Biochemist: The target is a Leuconostoc protein with a putative pyridoxamine 5'-phosphate oxidase domain.

Target sequence: MSPVEEALRLGVHVVNIATLSLDGTHPSNRFTYYALPETLTNFFYITTFRQSTKVKEIEKNPHVSFTTAPSDEKNAWVGSNDAIAEMLDTPIQTVSHLFEDQIDGWHNTVGDLDSNDWVVIKITFASAMIVSQDGVSYFPETEDD

Starting binder: SSEDRAKEILIRYTRRMLANRLAEAEKSGDEEAAEIVRKYQVILAKWAKDPNVPLRALQRLAVRFGLGILVELLR

Structural biologist: Every structure and effect on binding here comes from computation, not experiment.

Biochemist: Quick check on binder swaps A6K/L73E: gain, loss, or wash?

Structural biologist: A predicted gain, making this the incumbent. K6 reaches target F49, where alanine had no steady contact. E73 keeps leucine's backbone hydrogen bonds to target T48 and K54 and adds bonds to the backbone of Y33 and F49. Either swap could be responsible.

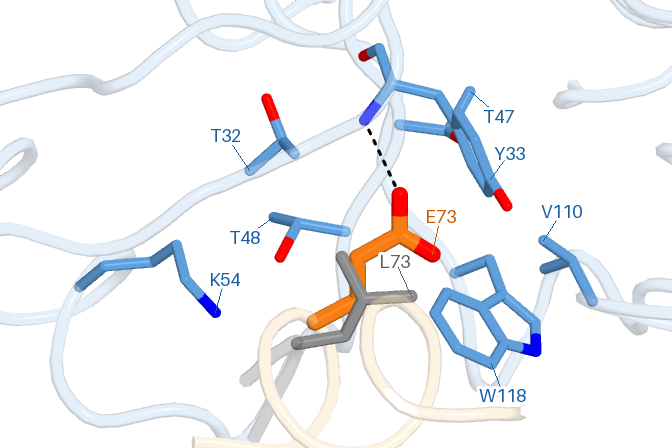
L73E near target T32, Y33 and W118, with the old side chain gray, the new orange and target residues blue. Throughout, dashed lines are the polar contacts of just the one model drawn; the text counts only contacts that most of the models share.

Biochemist: How would you label E72Y: gain, loss, or neutral?

Structural biologist: A computed loss. Glutamate hydrogen-bonds to the backbone of target F31; with tyrosine, the binder has no reliable placement. The bulky ring may fit poorly here.

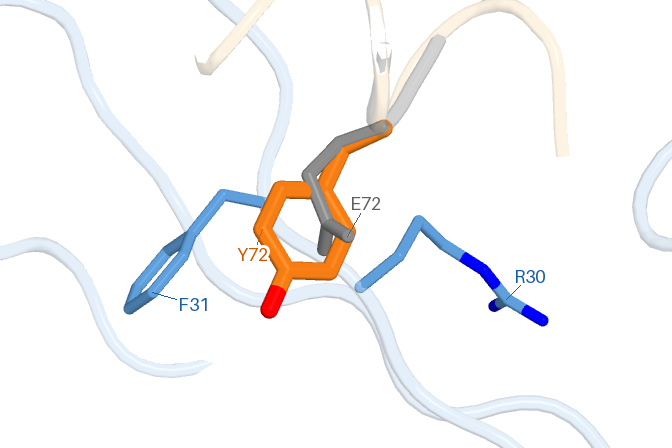
E72Y beside target R30 and F31.

Biochemist: Would N20I strengthen the grip?

Structural biologist: Yes, in the prediction, and it carries forward. Asparagine in helix 1 only grazes target N108, while isoleucine rests against it, probably offering a better packing surface.

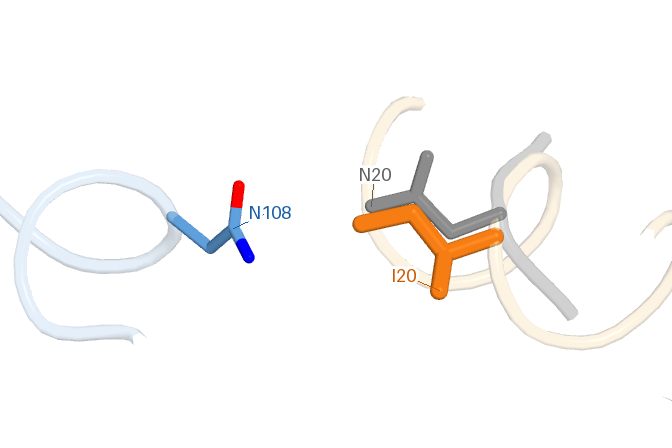
N20I beside target N108.

Biochemist: Is L70R/E73Q a gain, loss, or wash?

Structural biologist: A large predicted loss, with no dependable pose. Both original helix 4 residues lie against target W118. Arginine may suit that spot poorly, but the swaps aren't separated.

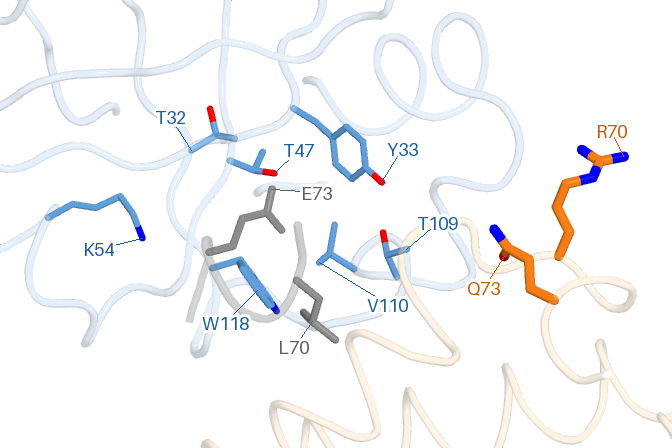
L70R/E73Q laid onto the incumbent's pose, near target T32, V110 and W118.

Biochemist: What label does L67V/E73D get?

Structural biologist: A large computed loss, leaving the binder's position uncertain. In the incumbent, L67 meets target T109 and E73 meets target W118. Both replacements are shorter and may fail to reach.

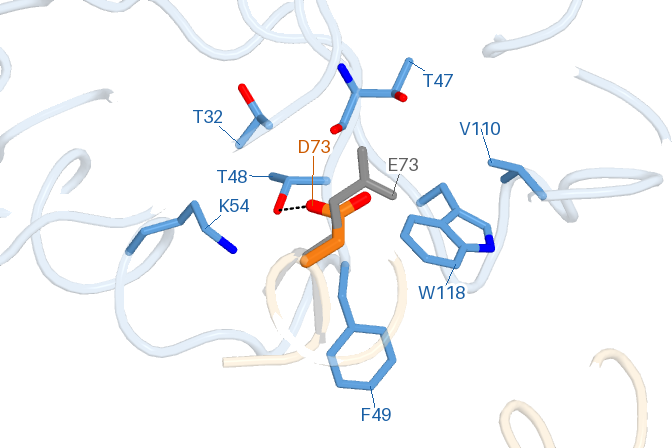
E73D near target T48, K54 and W118.

Biochemist: Would S28N/L70I tighten the hold?

Structural biologist: No, predicted binding weakens. Binder position 28 has no steady contact either way. I70 trades target W118 for F49 and T109, while binder R5 and K6 lose F49, so the different branching may disturb neighboring packing.

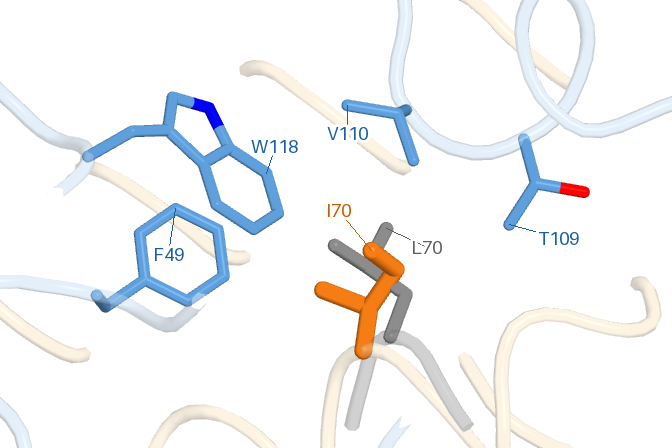
L70I among target F49, T109 and W118.

Biochemist: Quick check on K6H/I69S: which way does it go?

Structural biologist: A heavy predicted loss, without a trustworthy pose. K6 leans on target F49, and I69 nestles among target V14, F31, T32 and Y33. Small, polar serine probably cannot fill that largely hydrophobic patch, though histidine may also cost something.

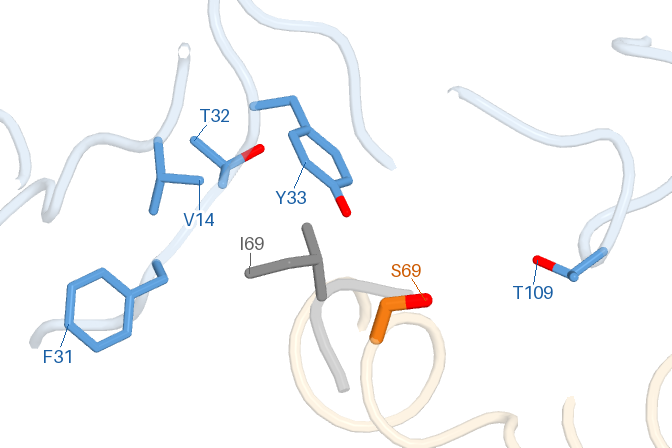
I69S near target V14, F31, T32 and Y33.

Biochemist: Gain, loss, or neutral for S2V/R12K?

Structural biologist: A modelled gain, and both swaps stay. Valine keeps serine's contact with target Q51 and adds F49, while lysine preserves arginine's salt bridge to target D112. The added hydrophobic contact is a plausible cause, though not isolated.

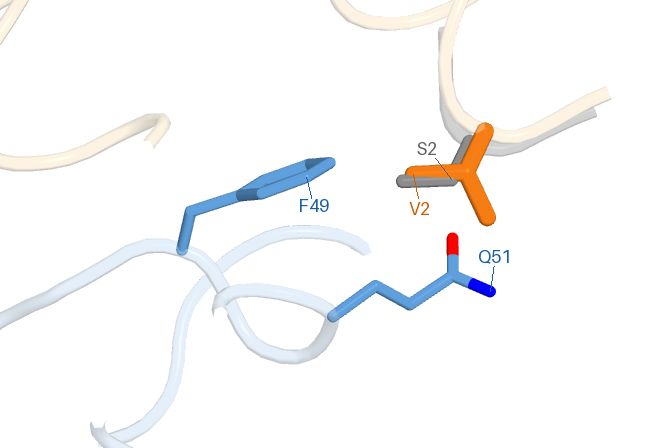
S2V beside target F49 and Q51.

Biochemist: Would Y13V/E73K improve the grip?

Structural biologist: Yes, predicted binding strengthens, giving a new incumbent. Valine keeps only T109 from tyrosine's broad contacts with the target, while binder R16 gains hydrogen bonds to the backbone of target N108 and V110. K73 trades packing against target T32 and W118 for a hydrogen bond to T47, retaining its backbone bonds. The new bonds may outweigh the lost contacts.

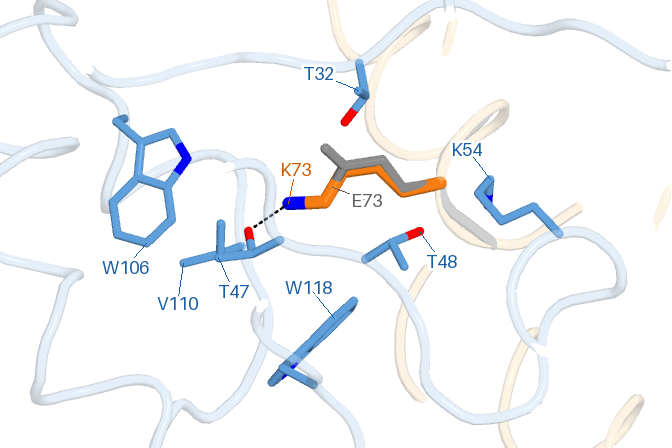
E73K near target T32, T47 and W118.

Biochemist: K12R/R16L: gain, loss, or wash?

Structural biologist: A large computed loss. R12 makes fuller contact with target D112, and L16 still touches target N108. But leucine cannot make arginine's hydrogen bonds to the target backbone at H107, N108 and V110, which is the likelier cost.

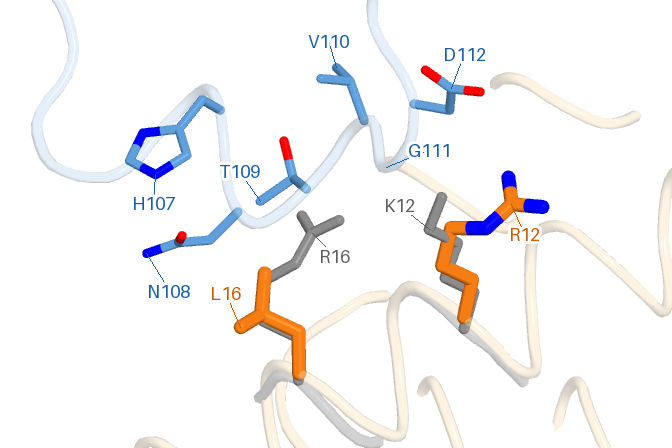
K12R/R16L near target H107, N108, V110 and D112.

Biochemist: How do you label the R16S/R75S variant?

Structural biologist: A predicted loss. S16 has no steady hold on the stretch arginine bonded. At the binder's tail, S75 exchanges hydrogen bonds with target N29 and T53 for a backbone bond to K54. Either could hurt.

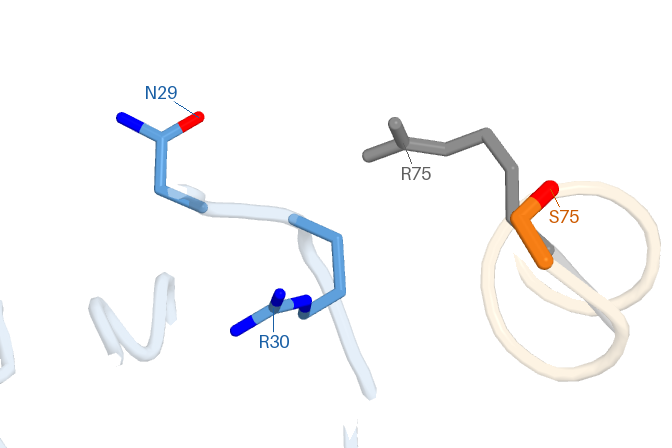
R75S beside target N29 and R30.

Biochemist: Would R5K/L70S strengthen binding?

Structural biologist: No, it is predicted to weaken sharply, with no settled pose. R5 lies against target F49 and forms a salt bridge with D117; L70 only brushes target T109 and W118. Lysine keeps the charge, so arginine's shape or leucine's bulk may matter.

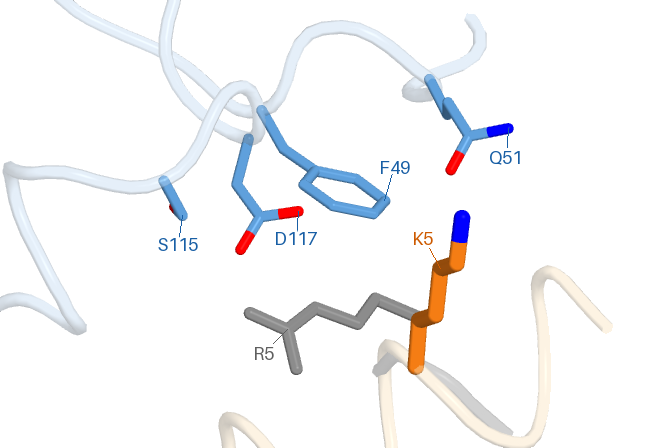
R5K laid onto the incumbent's pose, near target F49 and D117.

Biochemist: Quick check on R16V/R75G: gain, loss, or wash?

Structural biologist: A large modelled loss, and the binder cannot be placed reliably. Neither replacement has a side chain able to bond the target backbone as these arginines do, and both may destabilize local structure.

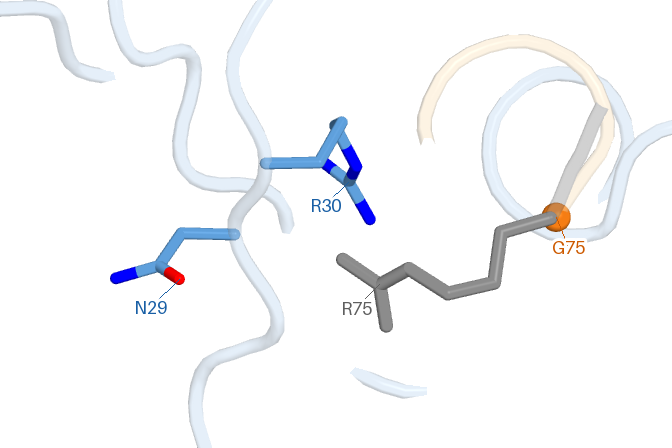
R75G beside target N29 and R30.

Biochemist: Your label for R5L/M17Q?

Structural biologist: A predicted loss. L5 still touches target F49 and D117 but forfeits the salt bridge, a plausible cost. Q17, like methionine, only skims target N108, while binder R16 loses its hold on that residue.

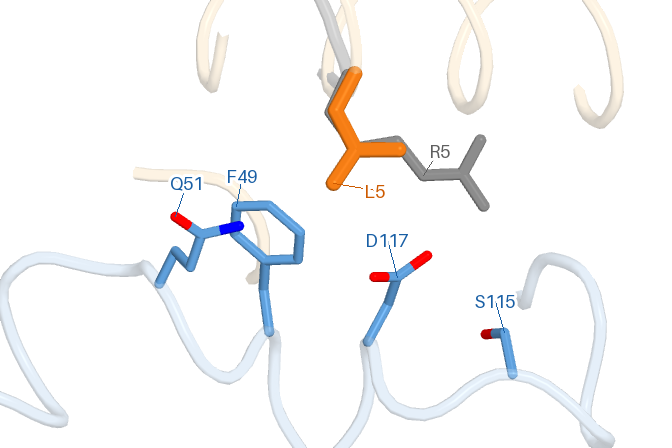
R5L near target F49 and D117.

Biochemist: Would M17Y grip more firmly?

Structural biologist: No, the computed grip weakens, although tyrosine settles against target N108 and T109, which methionine only grazes. Binder I69 loses target F31, and binder K73 its bond to target T47. Extra bulk here may pull helix 4 out of place.

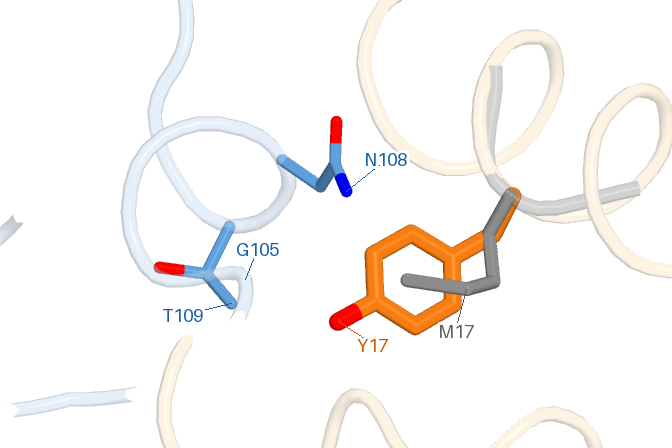
M17Y beside target N108 and T109.

Biochemist: Is L70Q/E72D a gain, loss, or wash?

Structural biologist: A large predicted loss, with the pose unresolved. E72 lies along target R30, and aspartate keeps its charge with less reach. Glutamine makes binder position 70 polar. Either could contribute.

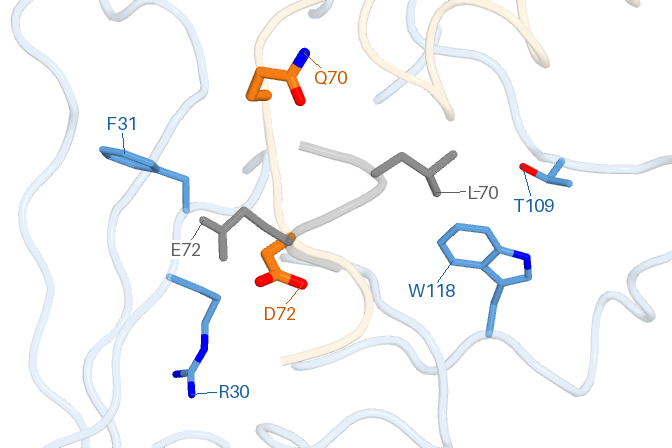
L70Q/E72D near target R30, F31, T109 and W118.

Biochemist: Gain, loss, or neutral for V13A/K27A?

Structural biologist: A computed loss. Binder position 27 makes no lasting contact either way. A13 gives up valine's packing against target T109 and scarcely reaches N108, suggesting it is too small.

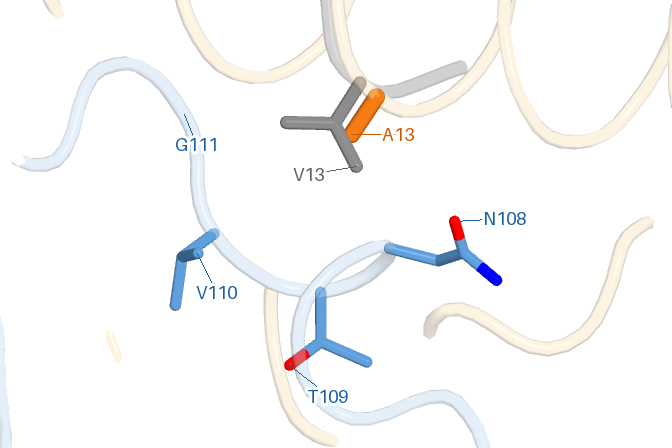
V13A near target N108 and T109.

Biochemist: Would R5W strengthen the hold?

Structural biologist: No, predicted binding falls steeply. Tryptophan contacts target F49 and D117 but loses the salt bridge. Binder I9, R16 and E72 also lose contacts, so the large ring may disturb the wider interface.

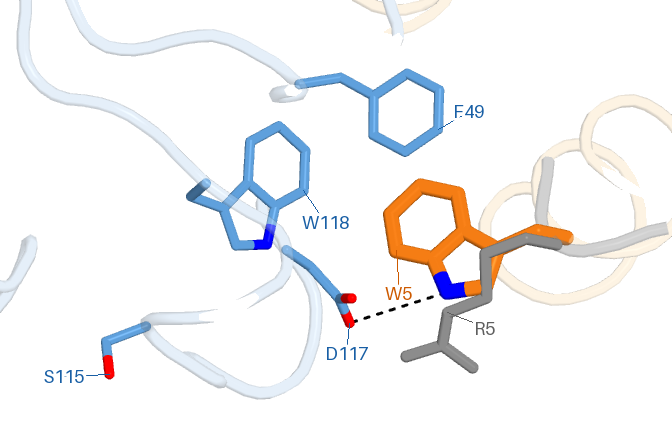
R5W near target F49, D117 and W118.

Biochemist: Which variant ranks best overall?

Structural biologist: The incumbent carrying S2V/A6K/R12K/Y13V/N20I/L73K relative to the start. Its predicted binding is far better, and its interface is confidently modelled.

Its sequence: SVEDRKKEILIKVTRRMLAIRLAEAEKSGDEEAAEIVRKYQVILAKWAKDPNVPLRALQRLAVRFGLGILVEKLR

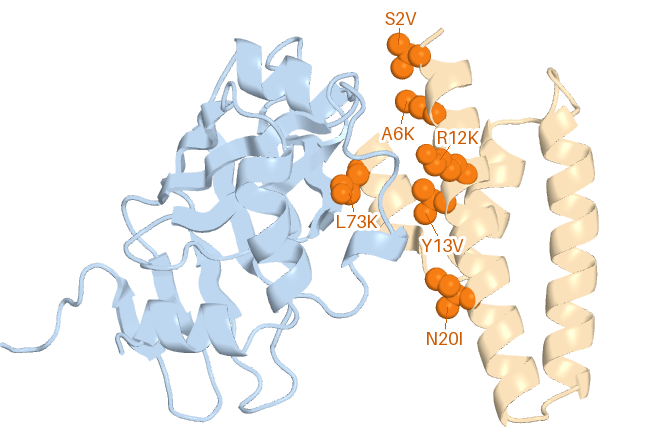
The final complex, with the target pale blue, the binder pale orange and side chains differing from the start as orange spheres.

Biochemist: What does this target want from a binder?

Structural biologist: The predictions favor covering target F49 with hydrophobic or long side chains, here binder V2, R5, K6, I9 and L74, with I9 and L74 also meeting target W118. They favor aliphatic residues elsewhere too: binder I69 against target F31 through Y33, binder V13 and L67 against target T109, and binder I20 against target N108.

The preferred polar anchors are binder R5 for target D117, binder R16 for the target backbone around N108, and binder E72, K73 and R75 for target R30, T47 and N29, respectively.

The predictions disfavor the aromatic swaps tried at binder positions 5, 17 and 72. They also lean against replacing binder R16 or L70, or shrinking V13 or I69, though that evidence comes only from paired swaps.